The binder covers a mostly helical face of its target, where greasy and aromatic side chains form a broad patch and acidic ones sit among and around them. The target is a PH domain-containing protein from unclassified Symploca, and the stretch shown may be only one of its domains. The binder is a minibinder of 82 residues with three helices. Every structure and every verdict on binding here is computed from a modelled interface; none is a measurement.

Target sequence: MTDNERFTDVETWIECLDELIKNVHFLLNIDYKNNYLMQTPEHHKEVRWSEAWLKAILTAKELIEQNYSPTKIPSMLKDMKIDLDFPAAEEFIEALITEDYEALVD
Starting binder sequence: MPTPEQRELIKLILVVVLQIIFLERHLGPDDVPPQVQQLKEEFKEALRAIKESDDDDDEEEHIAALESILEKLKAVLEKLLQ

Co-folded model of the target and the binder:
């Protein structure tokens, strides 16, 4: 990884993370509506995934605000036992670092 | 430092990915509509076009392509609520 391929600007990282947070809140509202209409263990699992994902990204934002290097954040999230089914929030952080977004949708 | 247009492109990319992942998790791999698979291919083509662009003059075209994909994904998401 070269410096030319990274977003070294904290403000840009925060802007991207804030957009993800905004969109997870939108998706959680959909989850909550479906949870009321279809009360199944599968829907509870999807709500827990979305909530855990949001917690992970909020944590990543805090770490960036504290000037931790973005390259260390994925492992720090894994160490915090915010363990999710694939794809997890730390993989989005890795995609921002490597600029390889296609891998997330395979 | 990325330009405002480059930041917009990155944000759109992330939102499209998140919504595709959300749809596939909720529907399961066997129940994903062909439209979502087609949108995934359109997204991959848009990413390739962005990566192959030699200058920033094409950014409005790239943003429009991603916004079109996102609007179609939102329509699929809204049908899930029905």
């Amino acid at each position: 990884m070269t410096d030319n391929e990274r977003f070294t600007d904290v403000e840009t990282w925060i802007e991207c993370l804030d957009e993800l947070i905004k969109n997870v809140h939108f998706l959680l509202n959909i989850d909550y509506k479906n949870n009321y209409l279809m009360q199944t263990p599968e829907h509870h699992k999807e709500v827990r995934w979305s909530e855990a994902w949001l917690k992970a990204i909020l944590t990543a934002k805090e770490l960036i605000e504290q000037n931790y290097s973005p390259t260390k954040i994925p492992s720090m999230l894994k160490d915090m036992k915010i363990d999710l089914d694939f794809p997890a929030a730390e993989e989005f952080i890795e995609a921002l670092i490597t600029e390889d977004y296609e891998a997330l949708v395979d | 430092m990325p330009t405002p247009e480059q930041r917009e492109l990155i944000k759109l990319i992330l939102v499209v990915v998140l919504q595709i992942i959300f749809l596939e998790r909720h529907l399961g791999p066997d129940d994903v509509p062909p439209q979502v698979q087609q949108l995934k291919e359109e997204f991959k083509e848009a990413l390739r076009a962005i990566k192959e662009s030699d200058d920033d003059d094409d950014e409005e075209e790239h943003i429009a392509a991603l916004e079109s994909i996102l609007e179609k994904l939102k329509a699929v998401l809204e049908k899930l609520l029905q």

In the starting model, binder helix 1 does most of the work. Its Leu14, Val17, Leu18 and Ile21 pack into the greasy patch, which includes target Leu20, Leu27, Phe92 and Tyr101, while Arg7, Lys11 and Arg25 pair with target acids. Helix 2 adds Lys40, Phe43, Lys44 and Leu47 near target Tyr101 to Asp106, and helix 3 touches the edge through Leu77 and Leu81. "The reference" means the best design so far, at first this one. Mutations made together are judged together.

Q: Following I10Q and V15M, both on helix 1, how does the binder compare with the reference in its binding to the target?

A: It is predicted to bind far worse, so the reference stays. Ile10 packs on target Phe7 and Cys16; Gln10 gives that up for a hydrogen bond to Tyr101. Val15 packs on Glu19 and Asn23, and Met15 holds no lasting contact. The whole pose also shifts. Putting a polar side chain in a greasy spot probably contributes.

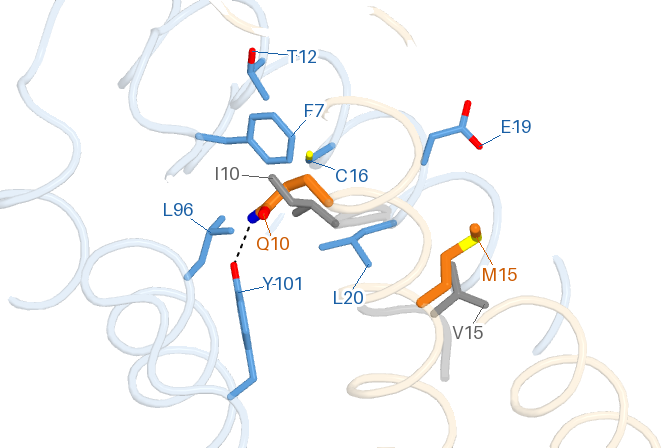
Close-up of I10Q and V15M, with the old side chains gray, the new ones orange and target residues, including Phe7, Cys16, Glu19 and Tyr101, blue. Dashes in these pictures mark polar contacts in a single prediction; a bond that most other predictions lack is treated as absent in the text.

Q: Can you please tell me, is the R25F, K44M variant better, worse, or the same as the reference for binding the target?

A: Much worse, by prediction, and the reference is unchanged. On helix 1, Arg25 forms salt bridges with target Glu46 and Asp85; Phe25 only packs, on Lys45, Glu46 and Trp49. On helix 2, Lys44 pairs with Asp106, while Met44 packs on Glu102 and Val105. Losing both sets of charge pairs at once may be what hurts, since neither newcomer is charged.

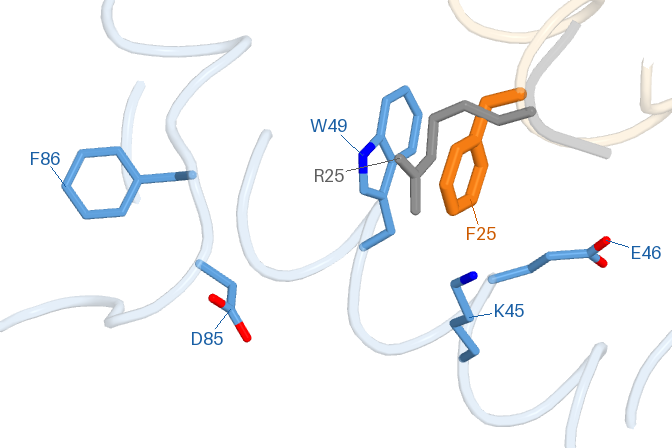
Close-up of R25F, with target Lys45, Glu46, Trp49, Asp85 and Phe86.

Q: We would like to know, if possible, whether the M1Q, R25A variant should be considered a downgrade from the reference.

A: Yes, a large downgrade in predicted binding; the reference holds. Met1, in the leading loop, only grazes target Asp9, whereas Arg25 packs on Glu46 and Trp49 and pairs with Glu46 and Asp85. The model places neither new side chain reliably, so its contacts can't be read. Ala25 is certainly too short and neutral to replace what Arg25 does, which may be part of the answer.

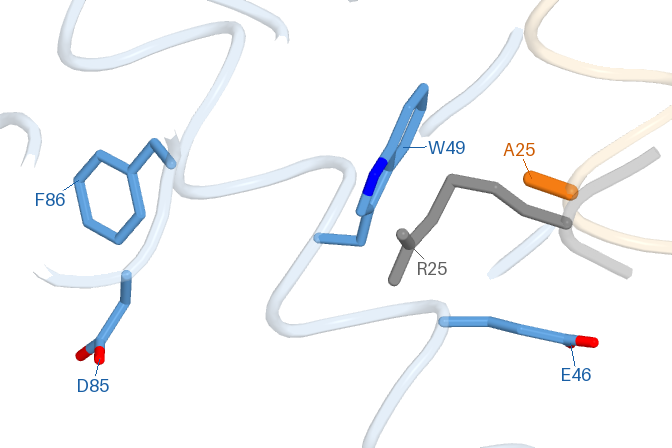
Close-up of R25A, with target Glu46, Trp49, Asp85 and Phe86.

Q: Up, down, or flat: predicted binding after L14K on helix 1 and F43W on helix 2?

A: Far down, and the reference stays. Leu14 packs on target Cys16, Leu20, Leu96 and Tyr101, and Phe43 packs on Val105. The model can't settle either replacement. A charged lysine is a poor match for so greasy a pocket, a likely factor, though the share owed to Trp43 is unknown.

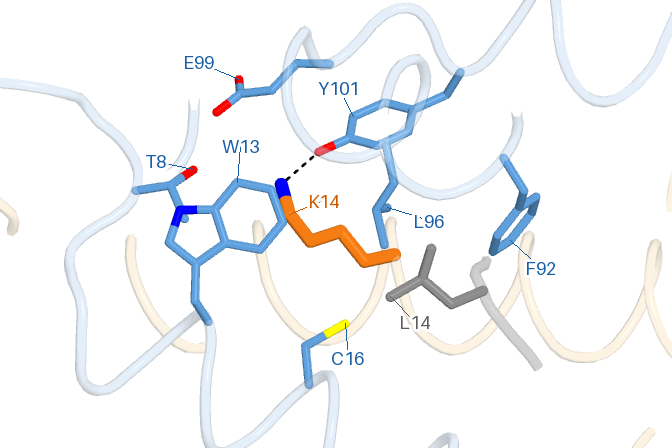
Close-up of L14K, with target residues including Cys16, Phe92, Leu96 and Tyr101.

Q: Following L18T and R25L, both on helix 1, how does the binder compare with the reference in its binding to the target?

A: It is predicted to bind about equally well, and the reference is kept. Leu18 packs on target Asn23, Val24, Leu27, Trp53 and Phe92; Thr18 keeps only Phe92 and adds a hydrogen bond to Asn23. Leu25 loses the salt bridges to Glu46 and Asp85 but still packs on Glu46 and Trp49, and reaches Phe86. That greasy packing may offset the lost charge.

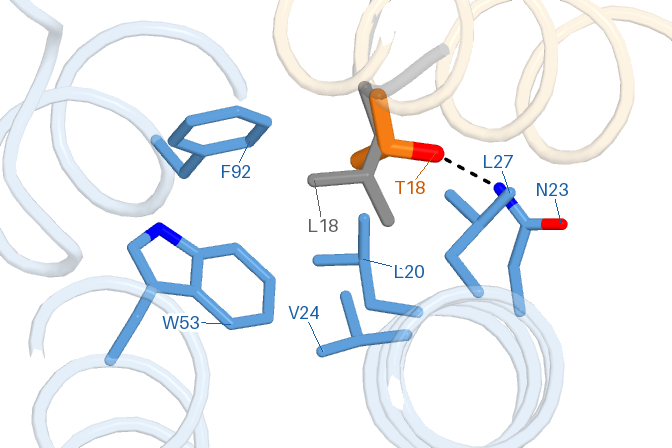
Close-up of L18T, with target Leu20, Asn23, Val24, Leu27, Trp53 and Phe92.

Q: Can you please tell me, is the H26F, L47S variant better, worse, or the same as the reference for binding the target?

A: Much worse, according to the model, so the reference remains. His26, on helix 1, hydrogen-bonds to target Asp31 and packs on Glu46; Phe26 merely brushes Asp31 and Asn34. On helix 2, Leu47 packs on Tyr101 and Glu102, and Ser47 keeps just Glu102. Phenylalanine can't replace the side chain's polar link to an acid, and serine offers little greasy surface; both may matter.

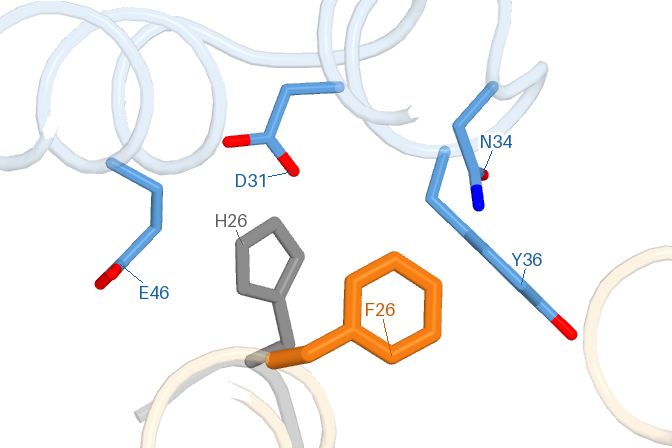
Close-up of H26F, with target Asp31, Asn34, Tyr36 and Glu46.

Q: We would like to know, if possible, whether the L14Y, K40S variant should be considered a downgrade from the reference.

A: Yes, a steep one in predicted binding; nothing is carried forward. Tyr14 gives up target Cys16 and Leu20, keeps Leu96 and Tyr101, and adds Phe92, Leu104 and a hydrogen bond to the backbone of Ala95. On helix 2, Lys40 hydrogen-bonds to the backbone of Val105, and Ser40 holds nothing steadily. The pose shifts too, perhaps because tyrosine is bulkier than leucine.

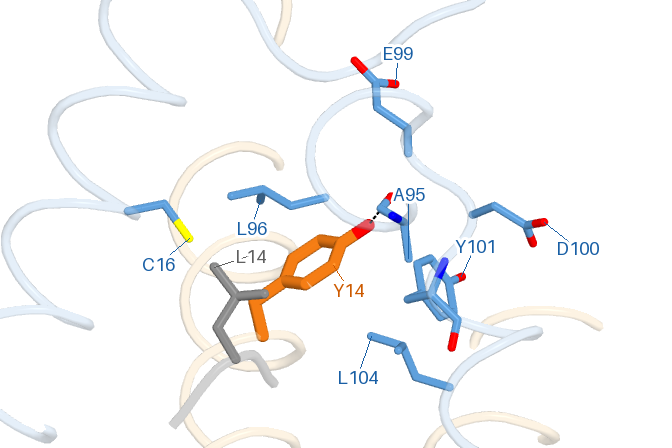
Close-up of L14Y, with target residues including Cys16, Ala95, Leu96, Tyr101 and Leu104.

Q: Up, down, or flat: predicted binding after I13F on helix 1 and L47Y on helix 2?

A: Down, by a wide margin, and the reference stands. Yet Phe13 packs on target Tyr101 just as Ile13 does, and Tyr47 keeps Tyr101 and Glu102 while adding Val105. Elsewhere, Lys11 loses its salt bridge with Glu15. The contacts at the two mutated positions don't explain so large a drop.

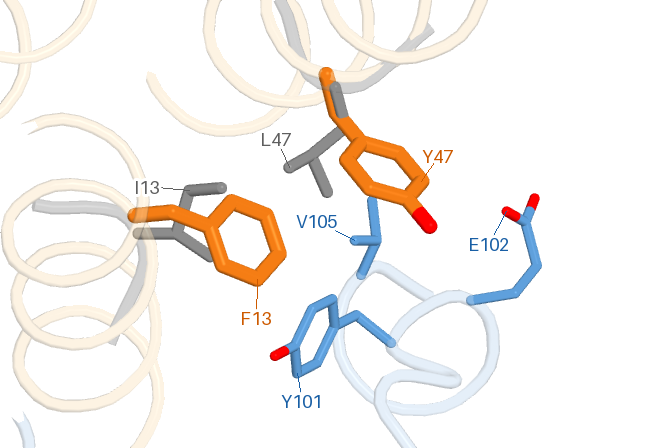
Close-up of L47Y and I13F, with target Tyr101, Glu102 and Val105.

Q: Following F43L and L47F, both on helix 2, how does the binder compare with the reference in its binding to the target?

A: It is predicted to bind far worse, leaving the reference in place. Phe43 packs on target Val105 and Leu47 on Tyr101 and Glu102. Both new side chains are greasy as well, but neither gets a dependable position in the model, so the contacts give no reason for the fall.

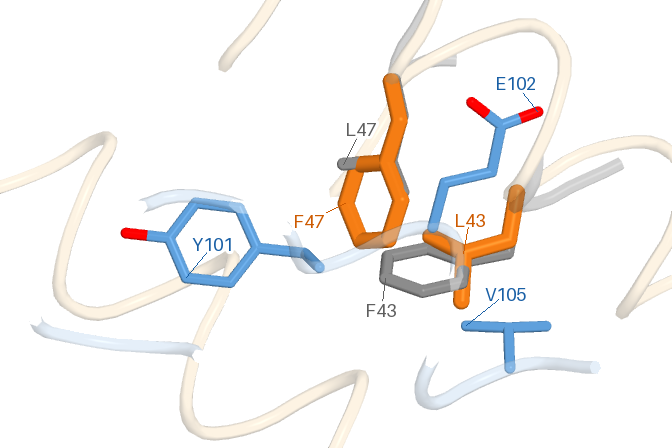
Close-up of L47F and F43L, with target Tyr101, Glu102 and Val105.

Q: Can you please tell me, is the Q19F, F22Y variant better, worse, or the same as the reference for binding the target?

A: Better, by prediction, and it becomes the new reference. Both positions are on helix 1. Gln19 only skims target Asn23, Phe26 and Leu27, whereas Phe19 packs firmly on all three. Tyr22 keeps Phe22's packing on Leu27 and Asp31, drops Ile30 and gains a hydrogen bond to Asp31. More greasy contact plus a new polar link plausibly helps, though the two aren't separated.

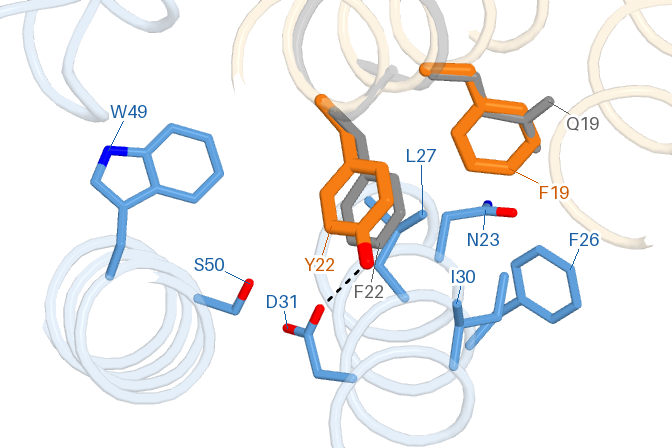
Close-up of F22Y and Q19F, with target residues including Asn23, Phe26, Leu27, Ile30 and Asp31.

Q: We would like to know, if possible, whether the R7Y, K44R variant should be considered a downgrade from the reference.

A: Yes, a severe one in the model, and the reference with Phe19 and Tyr22 stays. On helix 1, Arg7 pairs with target Glu15; Tyr7 keeps only Thr12, with packing and a hydrogen bond. On helix 2, Arg44 trades Lys44's salt bridge to Asp106 for a hydrogen bond to the backbone of Val105. Lys11 also loses its pairing with Glu15. Fewer opposite charges meeting is a probable cause.

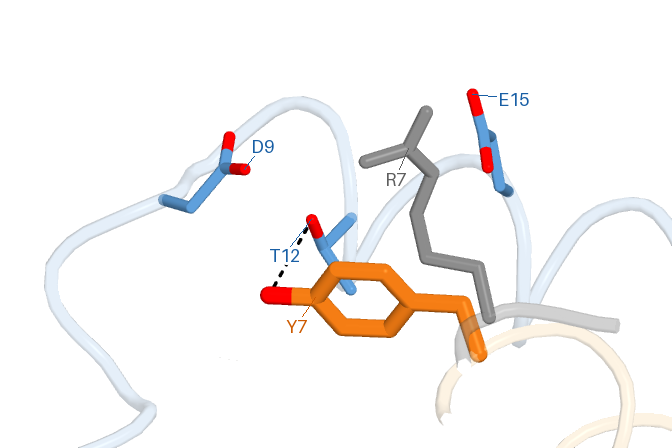
Close-up of R7Y, with target Asp9, Thr12 and Glu15.

Q: Up, down, or flat: predicted binding after H26F on helix 1 and L47K on helix 2?

A: Down, and steeply; the reference is kept. In this reference His26 has only glancing contact with target Asp31, Asn34, His43 and Glu46, and Phe26 has even less. Lys47 keeps Glu102 but loses Leu47's packing on Tyr101. Trading a greasy side chain for a charged one there may hurt, but the pair leaves the blame shared.

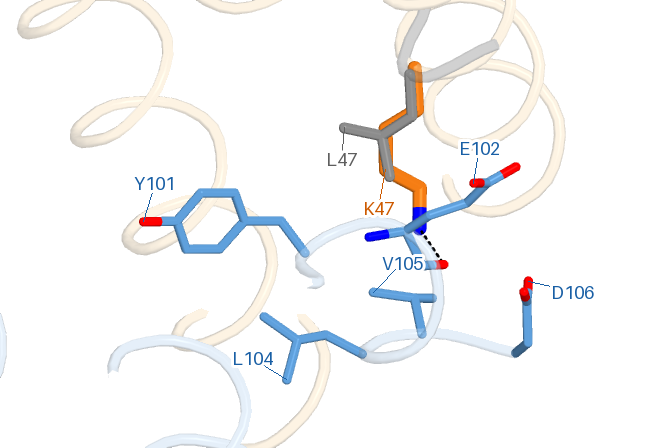
Close-up of L47K, with target Tyr101, Glu102, Leu104, Val105 and Asp106.

Q: Following F19Y on helix 1 and K44I on helix 2, how does the binder compare with the reference in its binding to the target?

A: The two are predicted to bind about equally, so the reference doesn't change. Tyr19 keeps target Leu27 but loses Asn23 and Phe26. Ile44 gives up the salt bridge with Asp106, still packs on Glu102 and adds Val105. Greasy packing at position 44 may make up for the missing charge.

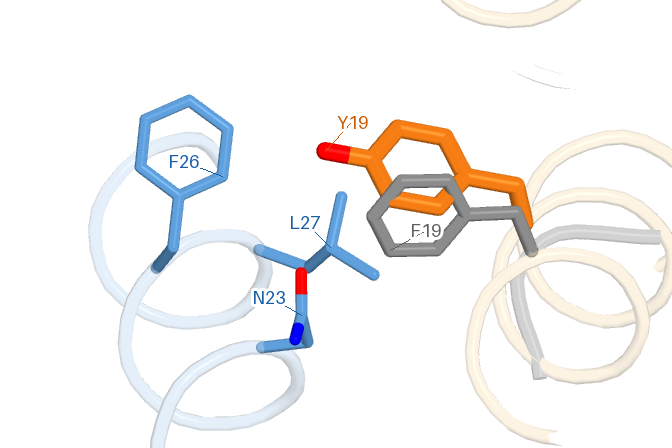
Close-up of F19Y, with target Asn23, Phe26 and Leu27.

Q: Can you please tell me, is the V17I, H26R variant better, worse, or the same as the reference for binding the target?

A: Better, the model says, and it becomes the reference. Both mutations are on helix 1. Ile17 packs on target Phe92, Leu104 and Val105, exactly as Val17 does. Arg26 turns His26's glancing touches into a salt bridge with Asp31, a hydrogen bond to Ser50 and packing on Glu46, while its backbone hydrogen-bonds to His43. A positive charge beside acids suits this spot, though Ile17 may contribute.

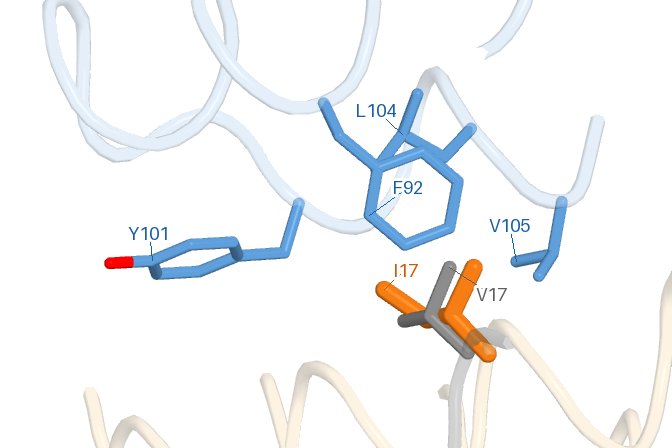
Close-up of V17I, with target Phe92, Tyr101, Leu104 and Val105.

Q: We would like to know, if possible, whether the I10L, I21Q variant should be considered a downgrade from the reference.

A: Yes, a plain downgrade in predicted binding; the reference with Ile17 and Arg26 stays. On helix 1, Leu10 keeps target Cys16 and adds Tyr101. Gln21 loses Ile21's packing on Trp49 and Phe92, gaining a hydrogen bond to the backbone of Leu104. Swapping a greasy side chain for a polar one against two aromatics is the likelier cost.

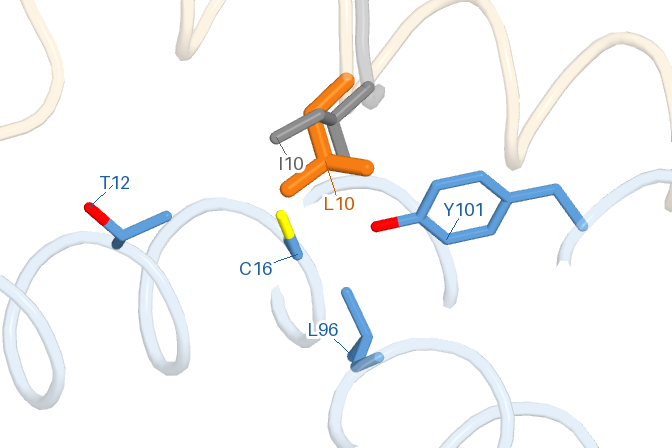
Close-up of I10L, with target Thr12, Cys16, Leu96 and Tyr101.

Q: Up, down, or flat: predicted binding after L18V and R25F, both on helix 1?

A: Down, clearly, and the reference remains. Leu18 packs on target Asn23, Val24, Leu27 and Trp53, but the smaller Val18 keeps only Val24. Phe25 loses Arg25's salt bridge with Glu46 and its packing on Glu46 and Trp49, touching just Phe86. Lost contact at both positions probably adds up.

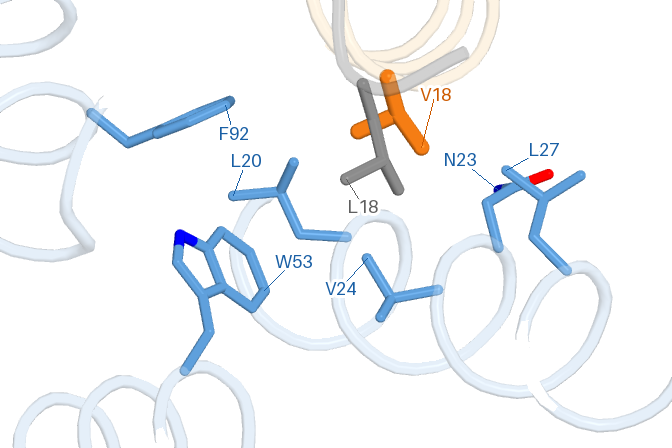
Close-up of L18V, with target Leu20, Asn23, Val24, Leu27, Trp53 and Phe92.

Q: Following R26F on helix 1 and L77F on helix 3, how does the binder compare with the reference in its binding to the target?

A: It is predicted to bind far worse, so the reference holds. Phe26 loses the salt bridge with target Asp31 and the hydrogen bonds to His43 and Ser50, leaving a faint touch on His43 and Glu46. Phe77 keeps Leu77's packing on Ile30 and adds Leu27. The loss of charge at 26 is the likelier cause, though it isn't isolated.

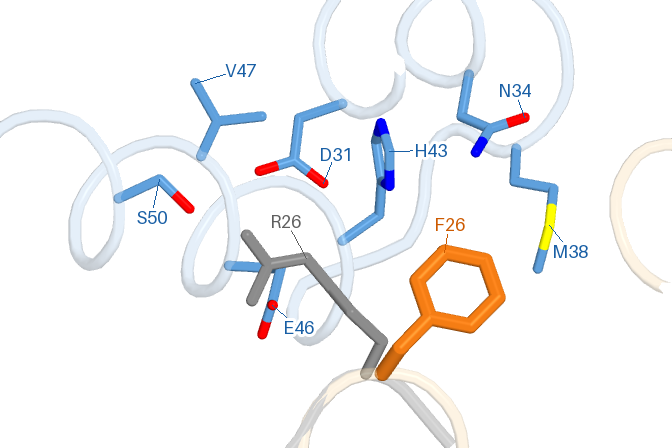
Close-up of R26F, with target residues including Asp31, His43, Glu46 and Ser50.

The best design therefore carries Q19F, F22Y, V17I and H26R, and is predicted to bind far better than the starting one.

Final binder sequence: MPTPEQRELIKLILVVILFIIYLERRLGPDDVPPQVQQLKEEFKEALRAIKESDDDDDEEEHIAALESILEKLKAVLEKLLQ

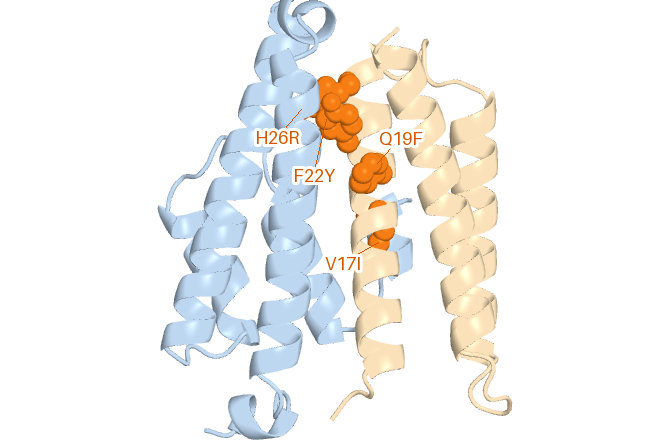
The whole final complex, with the target pale blue, the binder pale orange and the side chains that differ from the start shown as orange spheres.

Q: What does this target want from a binder?

A: The predictions favor a greasy helix 1 edged with positive charge. Positions 10, 14, 17, 18 and 21 face the greasy patch and mostly suit mid-sized greasy side chains: variants with Gln10, Lys14, Tyr14 or Gln21 all fall, though Thr18 is tolerated once, alongside Leu25. Positions 19 and 22 favor aromatics, with Tyr22 also reaching target Asp31.

Position 26 favors arginine, near Asp31 and Glu46; every variant with phenylalanine there does far worse, always with a partner mutation. Arg7 and Lys11 pair with Glu15, and replacing Arg7 with tyrosine goes badly in its pair. Arg25 pairs with Glu46, but leucine can stand in for it in one pairing, while alanine and phenylalanine sit in losing variants.

On helix 2, Phe43 and Leu47 are best left alone: every variant that changes either falls far, sometimes without a visible reason. Lys40 is worth keeping for its link to Val105, on the strength of one paired test. Lys44 is less strict, since isoleucine holds level in one pair.

What to avoid is polar or charged side chains in the greasy patch, and neutral ones where target acids wait. Because mutations came in pairs, each of these lessons is a lean, not a proof.